The target is a DUF3168 domain-containing protein from Myxococcota.

Target sequence: MVKILYWRRELPPLSEQIEGEHEVTADSAKVHVSWADRDTLWSRCHDDLMVQARARITQEVVRLGGSCAHIVDEAVTARRDEHTGESWLHGRFRFVLYVHPPDVATS

Starting minibinder: GEALVRAAIERAKADHPDVMSDIEILSASAELGEEGGRPVVRVHVRFERDGKLYRAFIKVEIDSETVLGLFVLDEDDNVVYSAISPRYMLLR

Nothing here is measured in an experiment; structures and binding effects alike are computational predictions.

Round 1. What happens when the starting binder takes K to Y at position 59, in strand 3, and I to Q at position 84, in strand 5?

Result: The model finds this variant far less likely to bind and cannot place it reliably. Binder K59 originally forms a salt bridge with target D47, and I84 rests against target M50 and R54. Losing either the charge or the hydrophobic contact could be responsible.

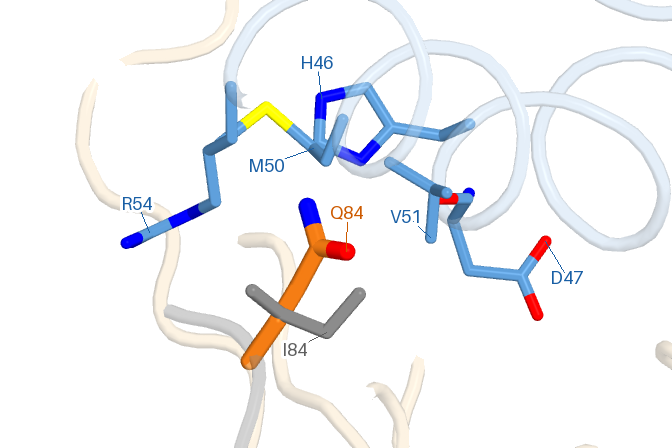
I to Q at position 84 near target M50 and R54, with the old side chain gray, the new one orange and target residues blue. The close-ups each come from a single predicted structure, whose polar contacts are dashed; the discussion ignores those that don't recur across predictions.

Round 2. How does the starting binder respond to R to K at position 42, P to N at position 86 and R to Q at position 92?

Result: A stronger binder is expected, and all three substitutions carry forward. In a shifted pose, binder K42 on strand 2 forms a salt bridge with target D47, where arginine only grazed target S43. Binder N86 brings helix 2 faint new contacts, while the terminal Q92 keeps touching target V51 but gives up the bridge to target D48. The new charge pair may help, though it is not tested alone.

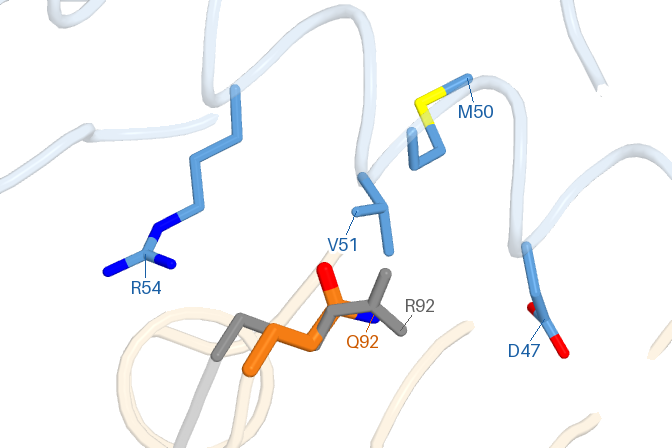
R to Q at position 92, with target D47, M50, V51 and R54.

Round 3. What does F to I at position 71, in strand 4, do to the best design so far?

Result: Binding becomes much less likely, by the model, and no dependable pose emerges. Binder F71 lies against W42 and H46 on a target helix. Isoleucine is also hydrophobic, so these two rings probably need the breadth and flatness of an aromatic partner.

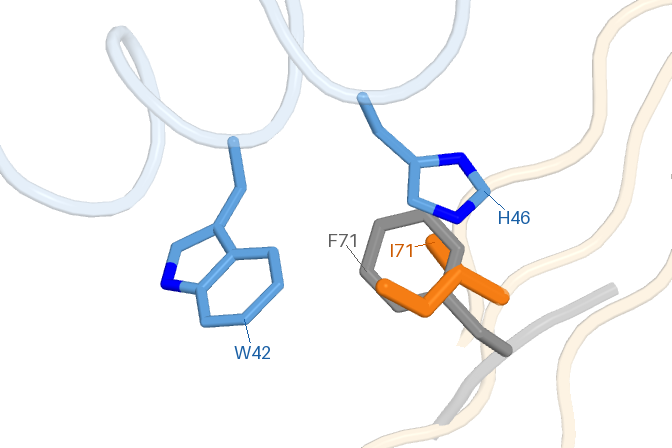
F to I at position 71, with target W42 and H46.

Round 4. What follows from F to T at position 57, in strand 3, with S to K at position 85, in a loop?

Result: The pair is expected to make a far weaker binder, with an uncertain pose. Binder F57 covers target D39, W42 and S43, whereas S85 has no lasting contact. Trading the ring for a small polar side chain is the likelier cause, although the lysine may contribute.

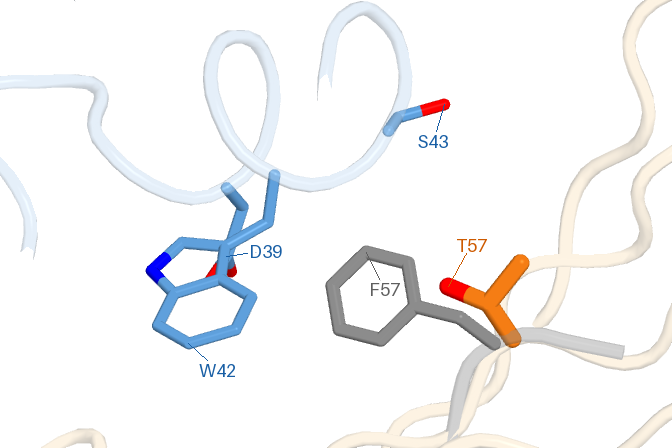
F to T at position 57, with target D39, W42 and S43.

Round 5. How do E to Y at position 31, in strand 1, and V to F at position 79, in a loop, fare together?

Result: By the model, the variant is less likely to bind. Binder Y31 gains contact with target S43, and F79 reaches target E74 and V76 as well as W42. However, the pose moves, separating binder H44 from target D39 and binder F57 from target S43. The added bulk may cost more elsewhere than it gains locally.

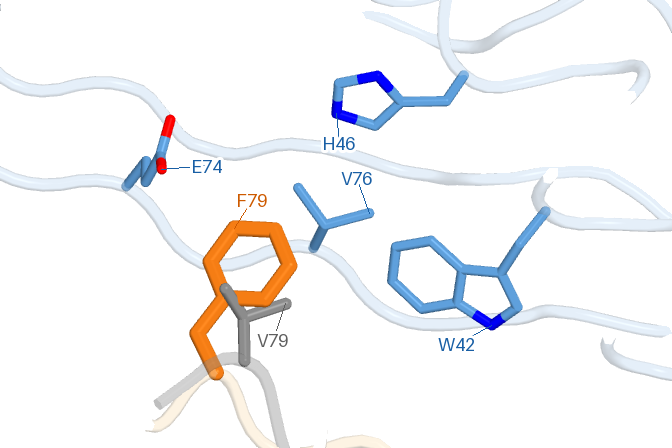
V to F at position 79, with target W42, E74 and V76.

Round 6. What is the effect of S to Q at position 82, in strand 5, with M to P at position 89, in helix 2?

Result: A much weaker binder is predicted, with no trustworthy placement. Binder S82 hydrogen-bonds to target R8 and E74, and M89 leans on target L5 and R54. Glutamine may be too long for the serine's space, while proline removes a long hydrophobic side chain and can distort a helix. Either could account for the loss.

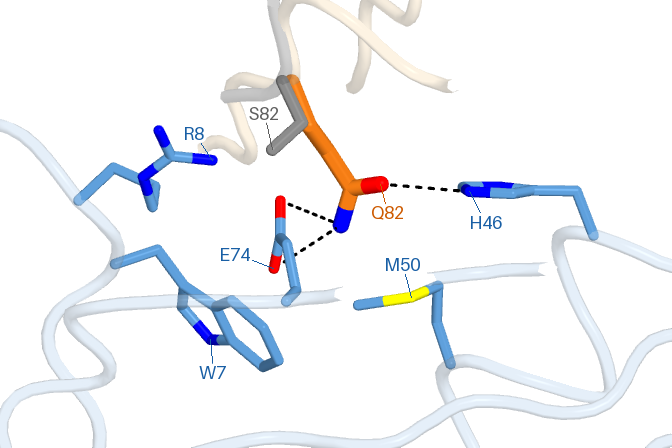
S to Q at position 82, with target W7, R8 and E74.

Round 7. What about E to R at position 48, in strand 2, with G to S at position 69, in strand 4?

Result: The model rates this variant far more likely to bind, and it becomes the best design so far. Binder R48, like the glutamate before it, has no steady contact, and S69 only brushes target H46. The pose shifts, bringing binder D77 into a hydrogen bond with target W42 while some other contacts lapse. These changes do not readily explain so large a gain.

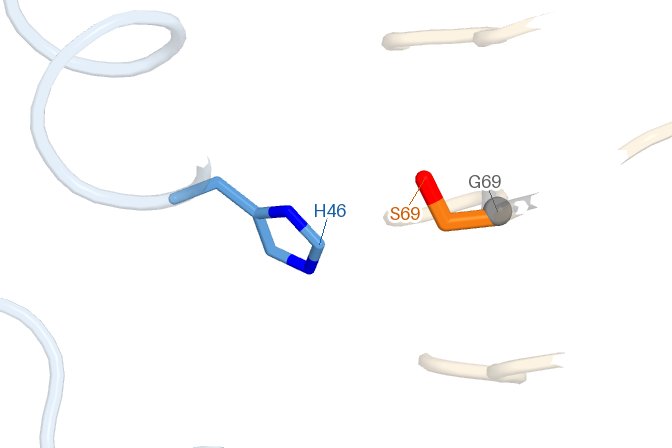
G to S at position 69, with target H46.

Round 8. How does the design respond to F to I at position 57, E to D at position 75 and N to D at position 86?

Result: It is expected to be a far weaker binder. Binder I57 touches target W42 and H46 but leaves D39 and S43, and binder F71 comes off target W42. The binder loop at position 75 also loses a backbone hydrogen bond to target R38. A new salt bridge from binder D86 to target R9 apparently cannot compensate.

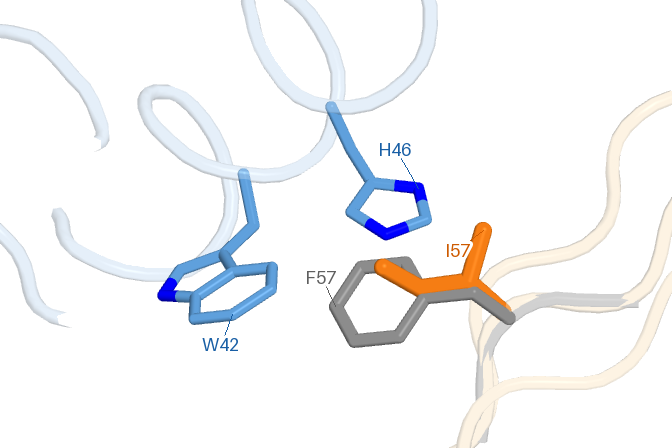
F to I at position 57, with target W42 and H46.

Round 9. What does F to L at position 57 do on its own?

Result: Binding is much less likely, according to the model. Like isoleucine, leucine settles against target W42 and H46, and binder F71 again loses target W42 as the pose moves. This single substitution suggests that the ring at position 57 both covers the target helix and keeps the neighbouring strand's ring in place.

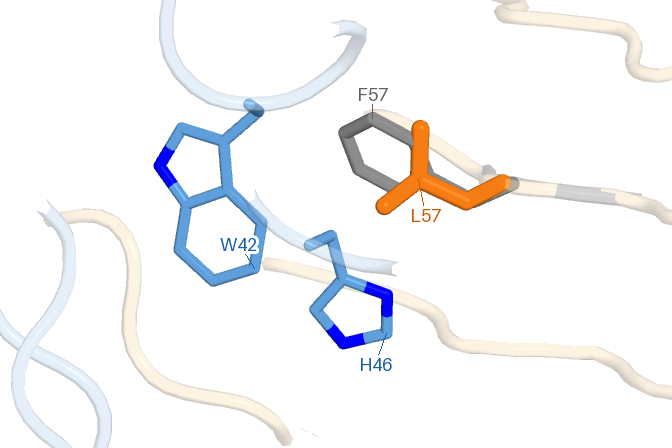
F to L at position 57, with target W42 and H46.

Round 10. What comes of R to N at position 55, V to I at position 79 and N to H at position 86?

Result: The prediction is a far weaker binder whose pose is unresolved. Binder R55, on strand 3, pairs with target D39 despite sitting near the positive target R38, and asparagine cannot supply that salt bridge. Binder V79 touches target V76 and T77, and N86 touches target W7, so those substitutions may share the blame.

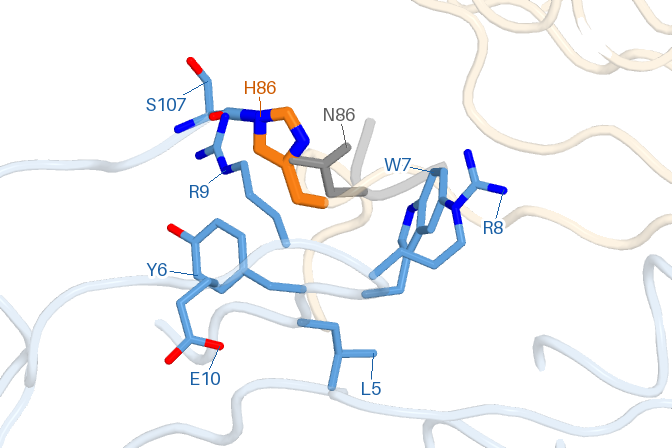
N to H at position 86, with target L5 through E10 and S107.

Round 11. How does S to E at position 82 fare?

Result: This substitution alone makes binding far less likely in the model, and no convincing pose is found. Binder S82 now sits against target V76, with target E74 nearby. Glutamate probably crowds this strand and may also repel E74; crowding would fit the earlier glutamine variant too.

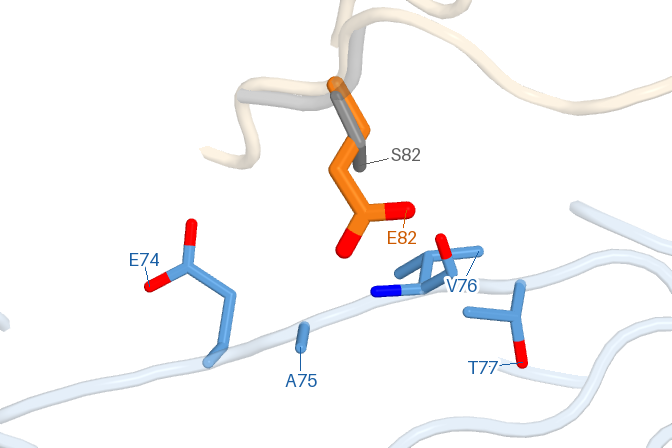
S to E at position 82, with target E74 through T77.

Round 12. What happens with A to S at position 83, in strand 5?

Result: A weaker binder is expected. Both side chains only skim target E74, so the contacts leave the drop unexplained.

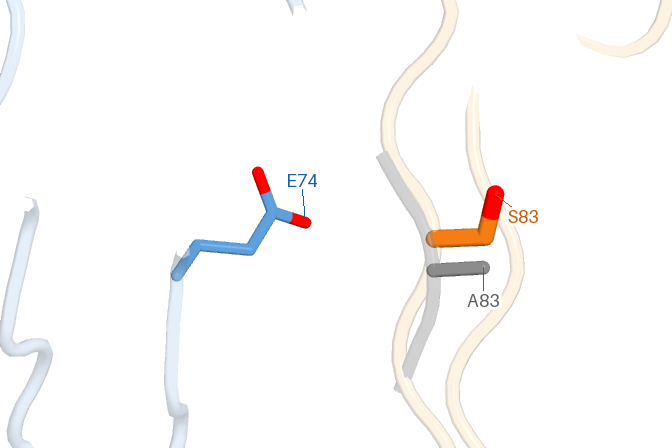
A to S at position 83, with target E74.

Round 13. What do H to S at position 44, V to S at position 79 and Q to E at position 92 do together?

Result: By the model, they leave the design much less likely to bind. Position 44, on binder strand 2, loses its hydrogen bond to target S43, and position 92 loses contact with target R54. Binder S79 and S82 gain hydrogen bonds to target E74, but the shifted pose breaks the bridge between binder K42 and target D47. The new bonds seem a poor trade for contact along the target helix.

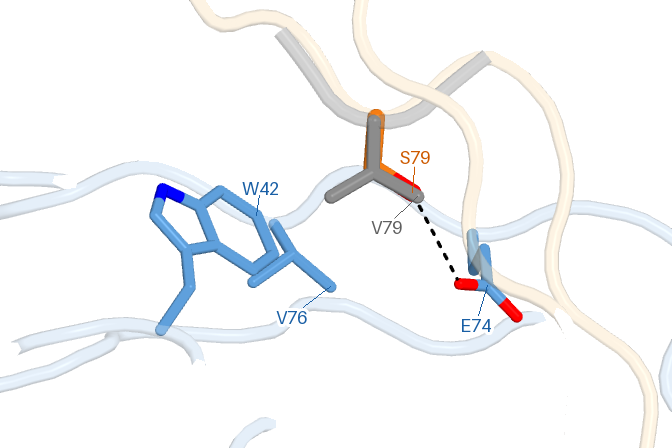
V to S at position 79, with target W42, E74 and V76.

Round 14. What is the outcome of I to N at position 84 with M to F at position 89?

Result: Predicted binding is essentially unchanged, and neither substitution is kept. Binder N84 preserves isoleucine's contacts with target W7 and M50 and adds a hydrogen bond to target E74. Binder F89 meets target Y6 in place of L5, W7 and R54. Gains and losses may cancel.

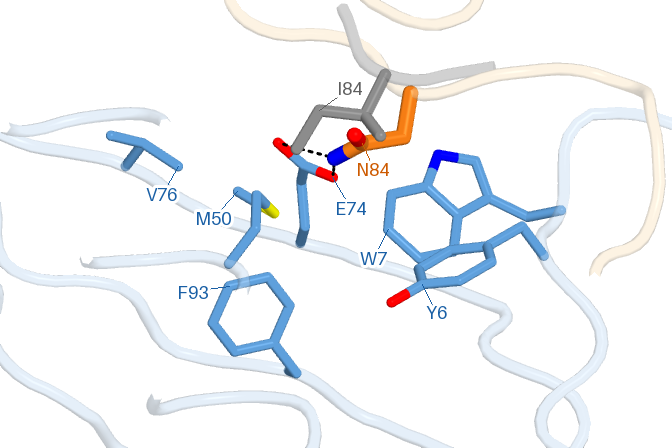
I to N at position 84, with target W7, M50 and E74.

Round 15. How does L to W at position 73, in strand 4, compare with the best design so far?

Result: The variant is expected to be a weaker binder. Tryptophan touches target W42 just as leucine does, but binder F57 loses target D39 and W42, and binder D77 loses its hydrogen bond to W42. The larger side chain probably displaces its neighbours.

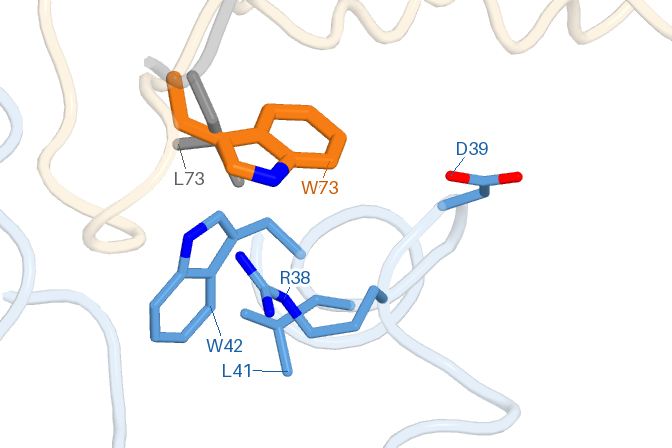
L to W at position 73, with target R38, D39, L41 and W42.

Round 16. What follows from S to K at position 69?

Result: The design is more likely to bind, by the model, and the lysine is kept. Where serine only brushed target H46, lysine lies along it, hydrogen-bonds to it and forms a salt bridge with target D47. Its length and charge appear to outweigh what the shifted pose loses, including binder K42's bridge to D47.

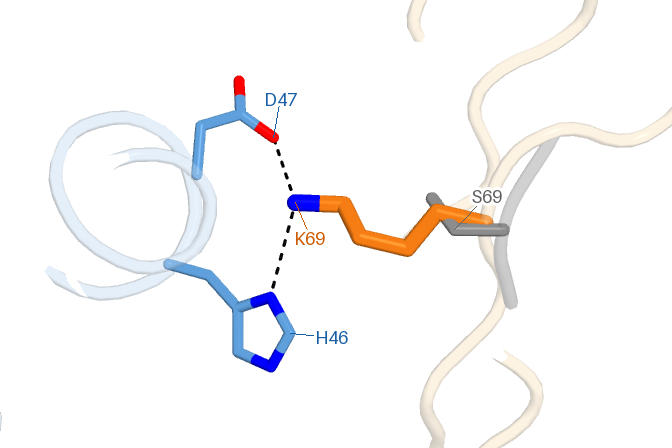
S to K at position 69, with target H46 and D47.

Round 17. What about D to E at position 18, in a loop, with K to E at position 69?

Result: The model predicts a weaker binder. Binder E69 loses the contacts with target H46 and puts a negative charge beside target D47, while E18 hardly reaches target R9, with which aspartate formed a salt bridge. Both plausibly hurt, even though binder K42 regains its bridge to D47.

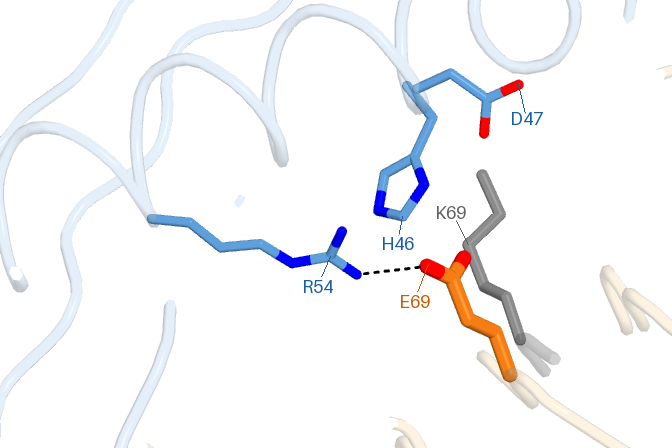
K to E at position 69, with target H46, D47 and R54.

Round 18. How does N to D at position 86 combine with M to F at position 89?

Result: Binding is about as likely as before, by the model, so the pair is not adopted. Binder D86 exchanges a hydrogen bond to target S107 for one to the backbone of target W7, plus a salt bridge with target R8. Binder F89 nestles among target W7, M50, V51 and R54. These contacts may be offset as the pose shifts, since binder F57 leaves target W42 and binder K69 loses its hydrogen bond to target H46.

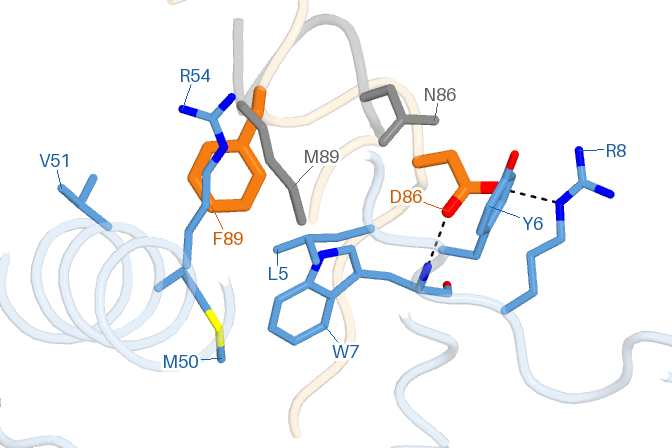
M to F at position 89 and N to D at position 86, with target W7, R8, M50 and R54.

The best design overall comes from round 16 and is expected to be a far stronger binder than the start. It carries the substituted residues K42, R48, K69, N86 and Q92.

Final sequence: GEALVRAAIERAKADHPDVMSDIEILSASAELGEEGGRPVVKVHVRFRRDGKLYRAFIKVEIDSETVLKLFVLDEDDNVVYSAISNRYMLLQ

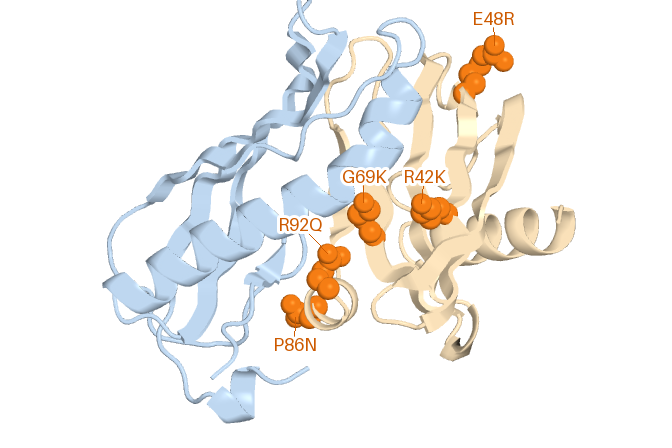
The whole final complex, with the target pale blue, the binder pale orange and side chains that differ from the start as orange spheres.

The predictions favor a binder whose strands cover the target helix around W42 and H46, with phenylalanines at positions 57 and 71 and leucine at 73. Around that core they favor positive side chains facing the target's aspartates: binder R46 and R55 toward target D39, and binder K59 and K69 toward target D47.

Toward the edges, the modelled interface uses binder D18 against target R9, a small serine at position 82 beside target E74, and binder I84, Y88 and M89 across the patch around target W7, M50 and R54. Positions 84, 86 and 89 tolerate some paired substitutions without a predicted gain.

The predictions argue against aliphatic replacements at binder positions 57 and 71, tryptophan at 73, glutamate at 82 and serine at 83. On the weaker evidence of combined substitutions, they also discourage a negative charge at 69, proline at 89 and removing the positive charge at 55 or 59.